# Side-chain changes in a nanobody against 4a-hydroxytetrahydrobiopterin dehydratase

The target is 4a-hydroxytetrahydrobiopterin dehydratase from Prochlorococcus.

Target sequence: MWNERESPLRIEKRFEFDQYSKISKFMGEIEKLCKERDIYPNISFGKNFVSLSIFLDNKEISEKEKDFSMDIDKFYLEY

Starting nanobody, numbered sequentially along the chain: QVQLQESGGGLVQPGGSLRLSCAASGFPIKDNDMYWVRQAPEKGLEWVSTIGGKGSEEYYKESVKGRFTVSRDNAKNTLYLQMNSLKPEDAAQYYCATIGGEDFYYARLYRGQGTQVTVSS

In silico complex, binder last:
């Protein structure tokens, strides 16, 4: 599962990569998923990582955010 | 040191069954999401199944639902994949994996070396 954080309530995860070209592909898949699910994380990335934060608006994680985070994990597993 | 070692692969006929094992060391699987992925010749890696760390929720790729069952034995720190009704398209190198770190703050992909499943027609 992704890390739960407070102030503000969110789930987040940082993914490490060994090649920048894999980050470009990963970001493309995220963009498609964001459009499909209407969830737009805060995203930061650098030469060797992508970090995502999904804000929960003071609510418990719902099935929607859980499914989204799991699909991001699947993209990473297939690299 | 995180290590994952798969076993239990082999040659089966279509319709047959195999049970894969993944022995984990260096971390407790009970607190981590665990995954099965596979790679067929000339194909990329493909997600197969997930078992969740907290609630042990099971998730499956649509094409294996009803045929494959993921499970784990936390006391043995071992992940399993029961594969029934095997089809030629299931033939692949199967890997167990986890995405984690010491505190999940810095996620890394950990994957074993895999075990081969061959389905002869």
């Amino acid at each position: 599962m992704w890390n739960e954080r407070e102030s503000p309530l969110r789930i987040e995860k940082r993914f490490e990569f060994d090649q920048y070209s894999k980050i470009s592909k990963f970001m493309g898949e995220i963009e498609k998923l964001c459009k499909e699910r209407d969830i737009y994380p805060n995203i930061s990335f650098g030469k060797n990582f992508v970090s995502l934060s999904i804000f929960l608006d003071n609510k418990e994680i719902s099935e929607k955010e859980k499914d989204f985070s799991m699909d991001i994990d699947k993209f990473y597993l297939e690299y | 040191q995180v290590q994952l070692q798969e076993s239990g692969g082999g040659l089966v006929q279509p319709g047959g069954s195999l049970r894969l094992s993944c022995a984990a060391s260096g971390f407790p699987i009970k607190d981590n999401d665990m995954y099965w992925v596979r790679q067929a010749p000339e194909k990329g890696l493909e997600w197969v199944s997930t078992i969740g760390g907290k609630g042990s929720e099971e998730y499956y790729k649509e094409s294996v639902k009803g045929r494959f069952t993921v499970s784990r034995d936390n006391a043995k720190n071992t992940l399993y994949l029961q594969m029934n009704s095997l089809k030629p398209e299931d033939a692949a190198q199967y890997y167990c994996a986890t995405i984690g770190g010491e505190d999940f703050y810095y996620a890394r992909l950990y994957r074993g070396q895999g075990t081969q499943v061959t389905v002869s027609s």

Every structure described here, and every gain, loss or tie in binding, is a computational estimate rather than a measurement.

## Step 1: Asp33 to Lys and Arg108 to Phe

Following the changes Asp33 to Lys and Arg108 to Phe, the nanobody is predicted to bind far less tightly. In the starting design, Asp33 of CDR1 rests against the target's Met1 and hydrogen-bonds to its backbone, while Arg108 of CDR3 only grazes target Glu16 and Tyr76.

Lysine looks attractive because Asp33 lies near a like charge, target Asp73, but the variant cannot be placed reliably on the target. Losing the Met1 bond may matter, although either change could be responsible. The starting design remains the parent, the best design so far.

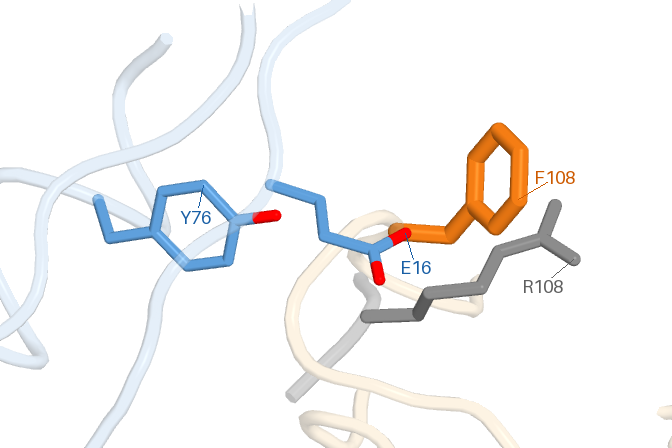
Arg108 to Phe near target Glu16 and Tyr76, with the variant laid onto the parent's pose, the old side chain gray, the new one orange and target residues blue. The close-ups each come from a single predicted structure, whose polar contacts are dashed; a bond that most other predictions lack is treated as absent in the text.

## Step 2: Asn32 to Tyr and Gly101 to Gln

If Asn32 to Tyr and Gly101 to Gln are made, predicted binding is essentially untouched. Position 32 in CDR1 has no stable contact with either side chain. Gln101 in CDR3 now leans on target Lys13, while binder Tyr35 loses its hydrogen bond to target Asp73, so gain and loss may cancel. The pair is not kept.

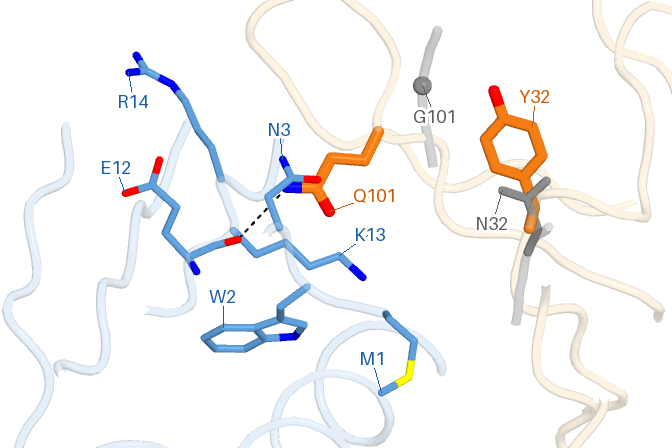
Gly101 to Gln and Asn32 to Tyr, with target residues including Met1, Asn3, Lys13 and Arg14.

## Step 3: Gly101 to Gln and Tyr105 to Glu

With Gly101 to Gln and Tyr105 to Glu engineered into CDR3, the target is expected to find the nanobody a tighter partner. Gln101 brushes target Asn3, Lys13 and Arg14. Tyr105 skims target Asn3, Arg5, Glu12 and Arg14, whereas Glu105 keeps only the light touch on Arg14. Elsewhere, binder Ala107 gains a backbone hydrogen bond to target Tyr76, and binder Tyr35 again loses its bond to target Asp73.

An acid plausibly suits this arginine-bearing patch, though its contribution is not isolated. Both changes are carried forward.

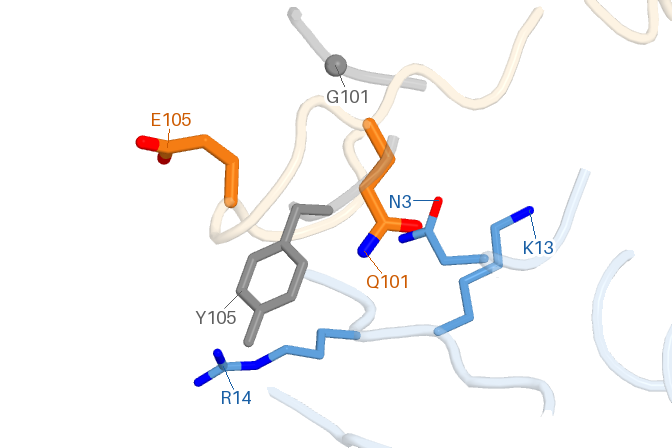
Tyr105 to Glu and Gly101 to Gln near target Asn3, Lys13 and Arg14, with the old binder laid onto the new pose.

## Step 4: Tyr106 to Ile and Leu109 to Ile

In the variant with Tyr106 to Ile and Leu109 to Ile, computed recognition of the target is poorer than in the parent. Tyr106 in CDR3 lies against target Arg14, Glu16 and Phe49, and the shorter isoleucine misses Phe49. Further along the loop, Ile109 still touches target Tyr76 and adds Leu77, but lacks Leu109's backbone hydrogen bond to Tyr76. Either loss could explain the decline, and the parent stays.

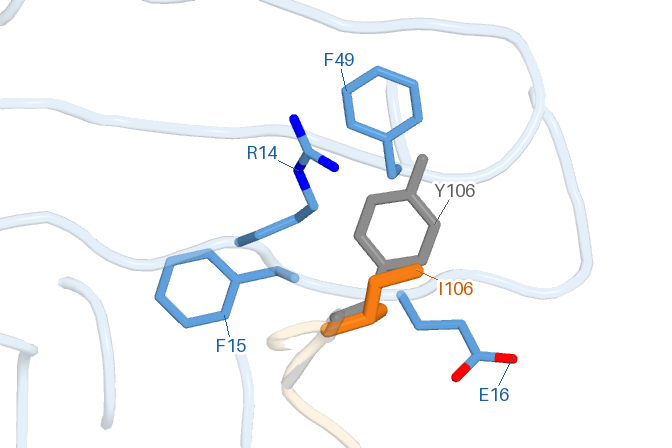
Tyr106 to Ile, with target Arg14, Phe15, Glu16 and Phe49.

## Step 5: Tyr35 to Phe and Ala107 to Val

After Tyr35 to Phe and Ala107 to Val, the nanobody is predicted to bind much more weakly. In the parent, Tyr35 of CDR1 contacts target Leu77. Ala107 of CDR3 sits against target Lys13 and Phe15, pairing its backbone with those of Arg14 and Glu16.

A beta-branched valine might crowd this pairing with the target's strand. With no dependable pose, however, I cannot separate that from the loss of the tyrosine hydroxyl. Both changes are dropped.

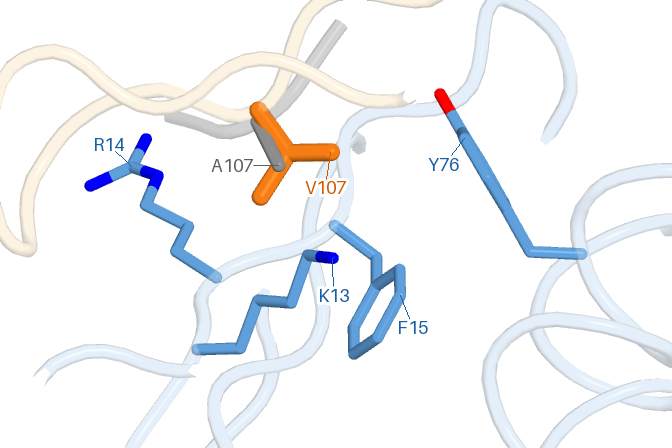
Ala107 to Val among target Lys13, Arg14, Phe15 and Tyr76.

## Step 6: Tyr106 to Arg

If Tyr106 to Arg is made in this parent, modelled binding is compromised. Arginine keeps the packing against target Arg14 and Glu16 but gives up Phe49. Its binder neighbours suffer too: Ala107 loses its backbone bond to target Tyr76, and Arg108 loses the salt bridge it makes to target Glu16 in the parent. In this setting the change seems to unsettle the loop, and Tyr106 stays.

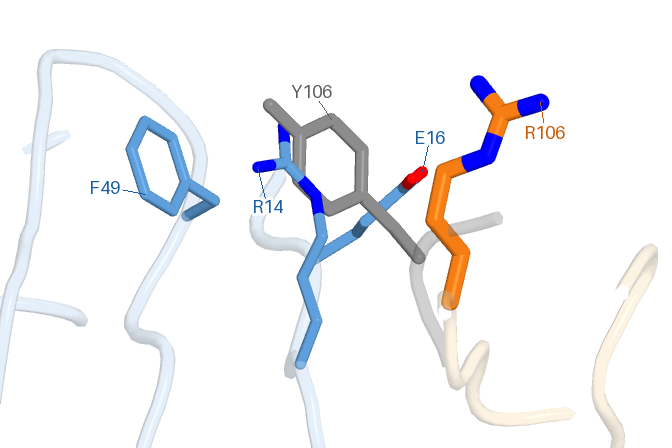
Tyr106 to Arg beside target Arg14, Glu16 and Phe49.

## Step 7: Gly52 to Glu and Leu109 to Ala

With Gly52 to Glu and Leu109 to Ala built in, the target is predicted to gain a tighter partner. Gly52 in CDR2 has no lasting contact, but glutamate forms a salt bridge with Lys66 on the target's helix. Ala109 still meets target Tyr76, although the backbone hydrogen bond is absent in this model.

The new charge pair is a likely contributor, but trimming the leucine may also help. Both changes pass into the parent.

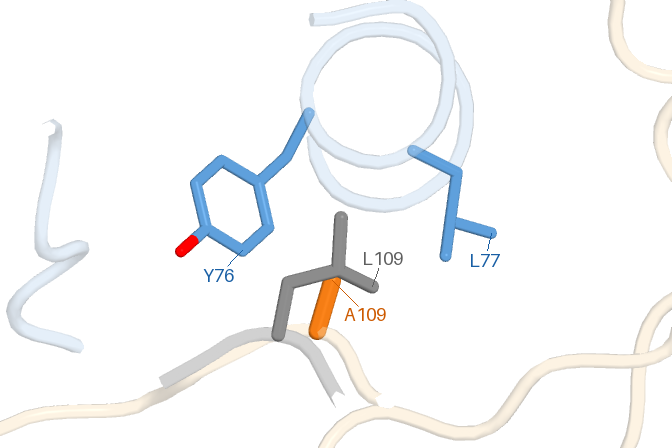
Leu109 to Ala, with target Tyr76 and Leu77.

## Step 8: Thr50 to Ile and Ile99 to Trp

In the variant with Thr50 to Ile and Ile99 to Trp, predicted recognition is far poorer than in the parent. Thr50 in CDR2 does not steadily touch the target, whereas Ile99 in CDR3 nestles against target Asp73, Tyr76 and Leu77. No convincing complex emerges. I suspect the indole is too large for that spot on the helix, though this pair alone cannot show it. Neither change is kept.

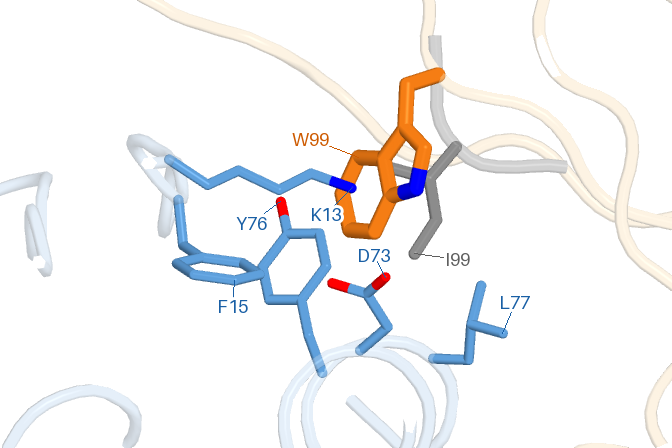
Ile99 to Trp among target Lys13, Phe15, Asp73, Tyr76 and Leu77.

## Step 9: Ala109 to Trp

Following Ala109 to Trp, the nanobody is expected to bind far less tightly. Alanine lies against target Tyr76, and the tryptophan variant has no trustworthy pose. Leucine, isoleucine and alanine can all be accommodated here, so tryptophan probably exceeds the available room. Ala109 stays.

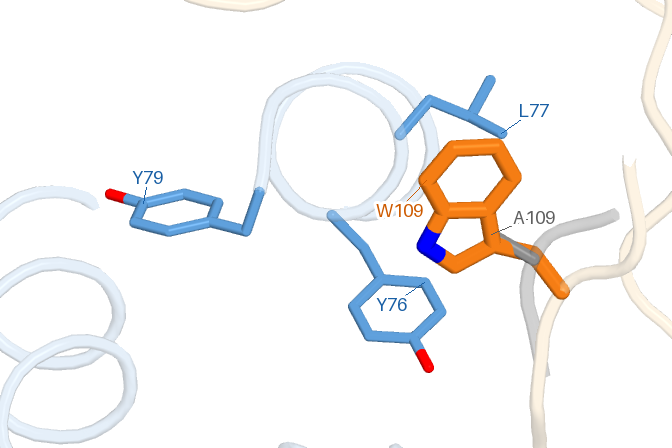
Ala109 to Trp beside target Tyr76, Leu77 and Tyr79.

## Step 10: Ala97 to Ile

If Ala97 to Ile is made, computed binding is severely compromised. Ala97, at the base of CDR3, only just reaches target Leu77, which might suggest a gap to fill. Yet the isoleucine variant finds no well-defined position on the target. The branched side chain may obstruct the helix or disturb the loop's footing, and the parent keeps alanine.

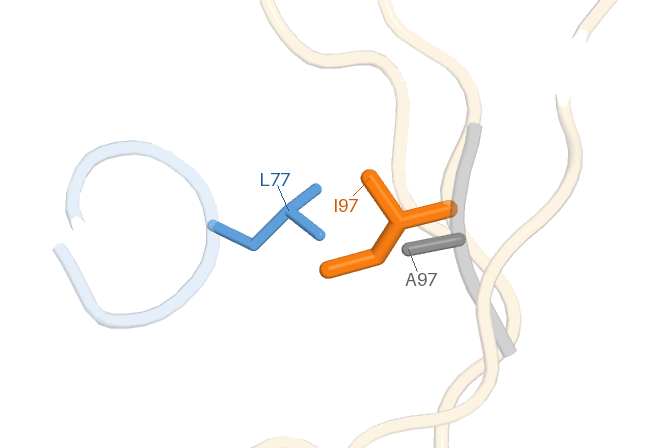
Ala97 to Ile next to target Leu77.

## Step 11: Glu102 to Asp

Once Glu102 to Asp is introduced into CDR3, the target is predicted to find the nanobody a tighter partner. The contacts do not explain this. Glu102 has no persistent partner, and Asp102 comes near target Glu16, a like charge that would ordinarily be unfavorable. Asp102 is carried forward.

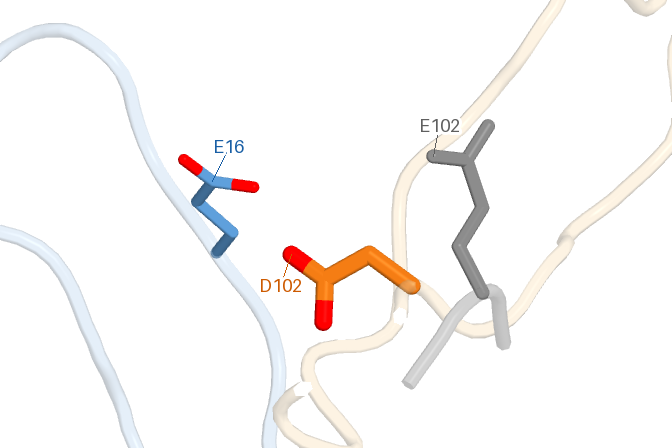
Glu102 to Asp, with target Glu16.

## Step 12: Tyr106 to Arg

In the Tyr106 to Arg variant of the current parent, modelled recognition is improved. As in step 6, arginine retains target Arg14 and Glu16 and loses Phe49. This time, however, binder Gln101 gains hydrogen bonds to target Asn3 and the Met1 backbone, and binder Asp102 no longer sits close to target Glu16.

Since step 6 the parent has acquired Glu52, Ala109 and Asp102. Perhaps arginine helps the loop settle once Asp102 is present, but any of the three could account for the reversal. Arg106 is kept.

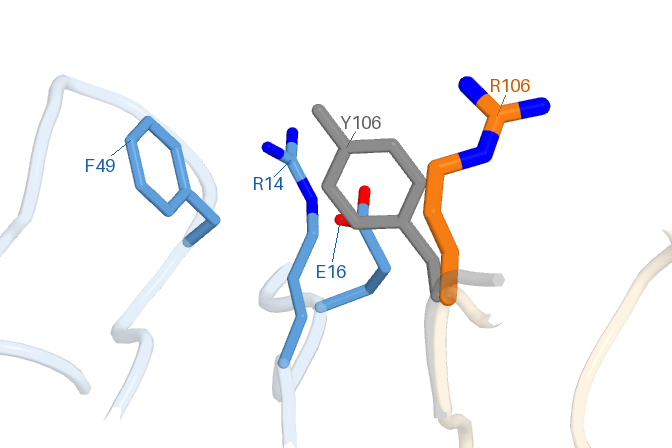
Tyr106 to Arg, with target Arg14, Glu16 and Phe49.

## Step 13: Asn32 to Tyr

Following Asn32 to Tyr alone, the nanobody is predicted to bind about as tightly as the parent. Neither residue engages the target consistently, just as in step 2, so the ring apparently has nothing to work against. Asn32 stays.

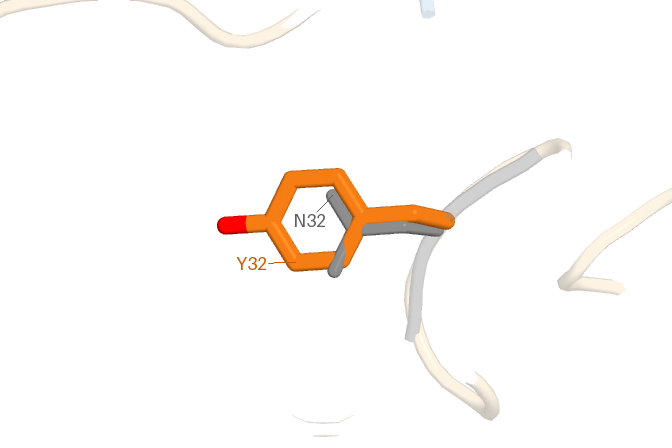
Asn32 to Tyr, with no target residue near enough to draw.

## Step 14: Pro28 to Lys, Gly100 to Leu and Ala107 to Asn

If Pro28 to Lys, Gly100 to Leu and Ala107 to Asn are made together, binding is expected to improve. Positions 28 in CDR1 and 100 in CDR3 make no stable contact before or after. Asn107 preserves alanine's packing against target Lys13 and its backbone bonds to target Arg14, Glu16 and Tyr76, and adds a hydrogen bond to the Arg14 backbone. Binder Gln101 loses its bond to target Met1.

The amide plausibly reinforces the strand pairing, although the other two changes could act through loop shape. All three are carried forward.

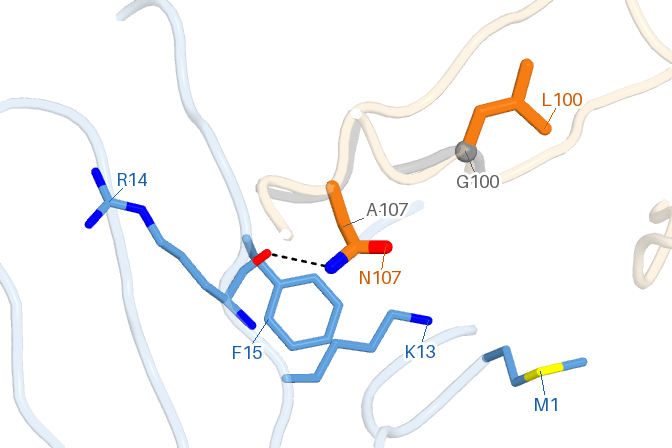
Ala107 to Asn and Gly100 to Leu, with target Met1, Lys13, Arg14 and Phe15.

## Step 15: Glu105 to Asn

With Glu105 to Asn engineered in, the target is predicted to find an essentially unchanged partner. In this parent Glu105 forms a salt bridge with target Arg5, whereas asparagine merely brushes target Asn3, Arg5 and Arg14. The bridge seems to add little, perhaps because desolvating the charges offsets their attraction. The parent retains Glu105.

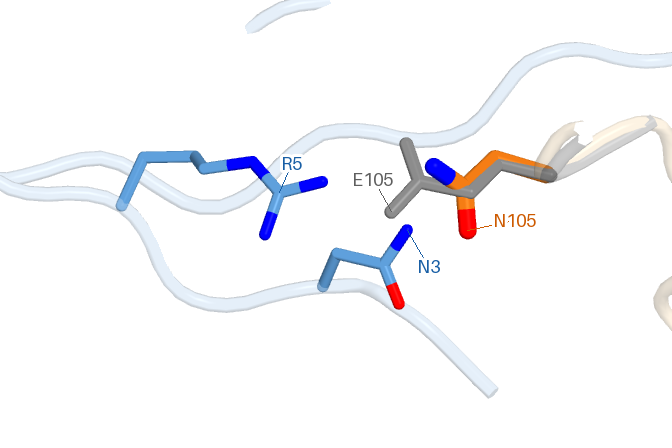
Glu105 to Asn near target Asn3 and Arg5.

## Step 16: Ile99 to Trp

In the variant carrying only Ile99 to Trp, computed recognition is far poorer than in the parent. Isoleucine's fit against target Asp73, Tyr76 and Leu77 gives way to a complex with no reliable arrangement. Tryptophan is therefore damaging even without the Thr50 change of step 8, most likely through its bulk. Ile99 stays.

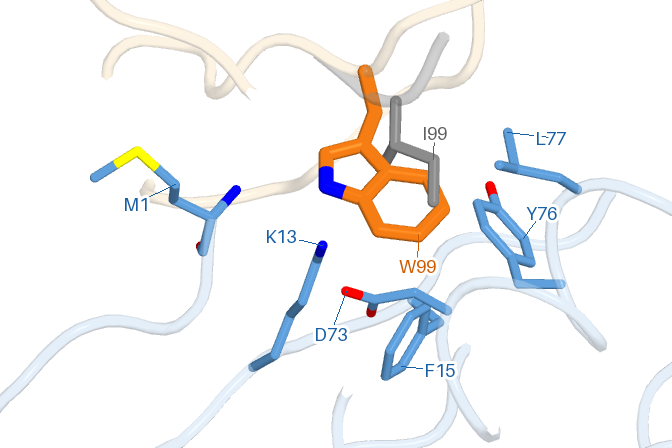
Ile99 to Trp, with target Met1, Lys13, Phe15, Asp73, Tyr76 and Leu77.

## The resulting design and what the target wants

The best design comes from step 14 and is predicted to bind far better than the starting nanobody. It carries Pro28 to Lys, Gly52 to Glu, Gly100 to Leu, Gly101 to Gln, Glu102 to Asp, Tyr105 to Glu, Tyr106 to Arg, Ala107 to Asn and Leu109 to Ala.

Final sequence: QVQLQESGGGLVQPGGSLRLSCAASGFKIKDNDMYWVRQAPEKGLEWVSTIEGKGSEEYYKESVKGRFTVSRDNAKNTLYLQMNSLKPEDAAQYYCATILQDDFERNRAYRGQGTQVTVSS

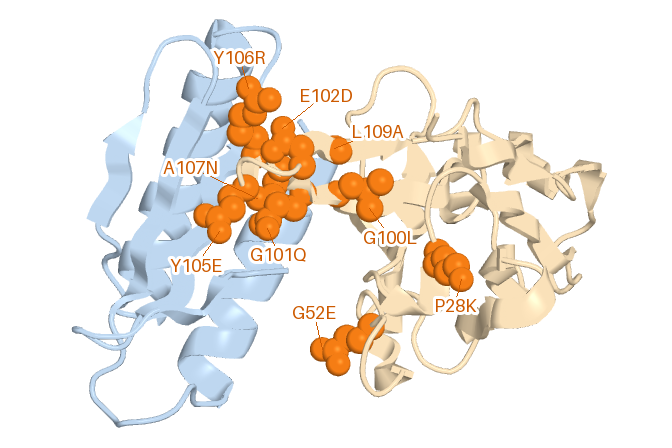
The whole final complex, with the target pale blue, the binder pale orange and side chains that differ from the start as orange spheres.

Along the target's helix, the predictions favor close packing without excess bulk. Binder Ile99 fits against target Asp73, Tyr76 and Leu77, with binder Ala109 also on Tyr76 and Tyr35 on Leu77. Binder Leu45, Trp47 and Tyr59, none of them varied, cover target Glu78, Lys74 and Met70 respectively. Acids at binder positions 52 and 57 pair with target Lys66.

Along the target's strand, they favor backbone pairing between binder position 107 and target Arg14 and Glu16, with alanine or a hydrogen-bonding asparagine there. Binder position 106 packs against the same two residues, and whether tyrosine or arginine serves better depends on the rest of the sequence. Position 105 accepts glutamate or asparagine about equally.

The predictions argue against tryptophan at binder positions 99 and 109 and isoleucine at 97, all facing the helix. Lys33 with Phe108, Phe35 with Val107 and, less severely, Ile106 with Ile109 are also disfavored, though these are judged only as pairs.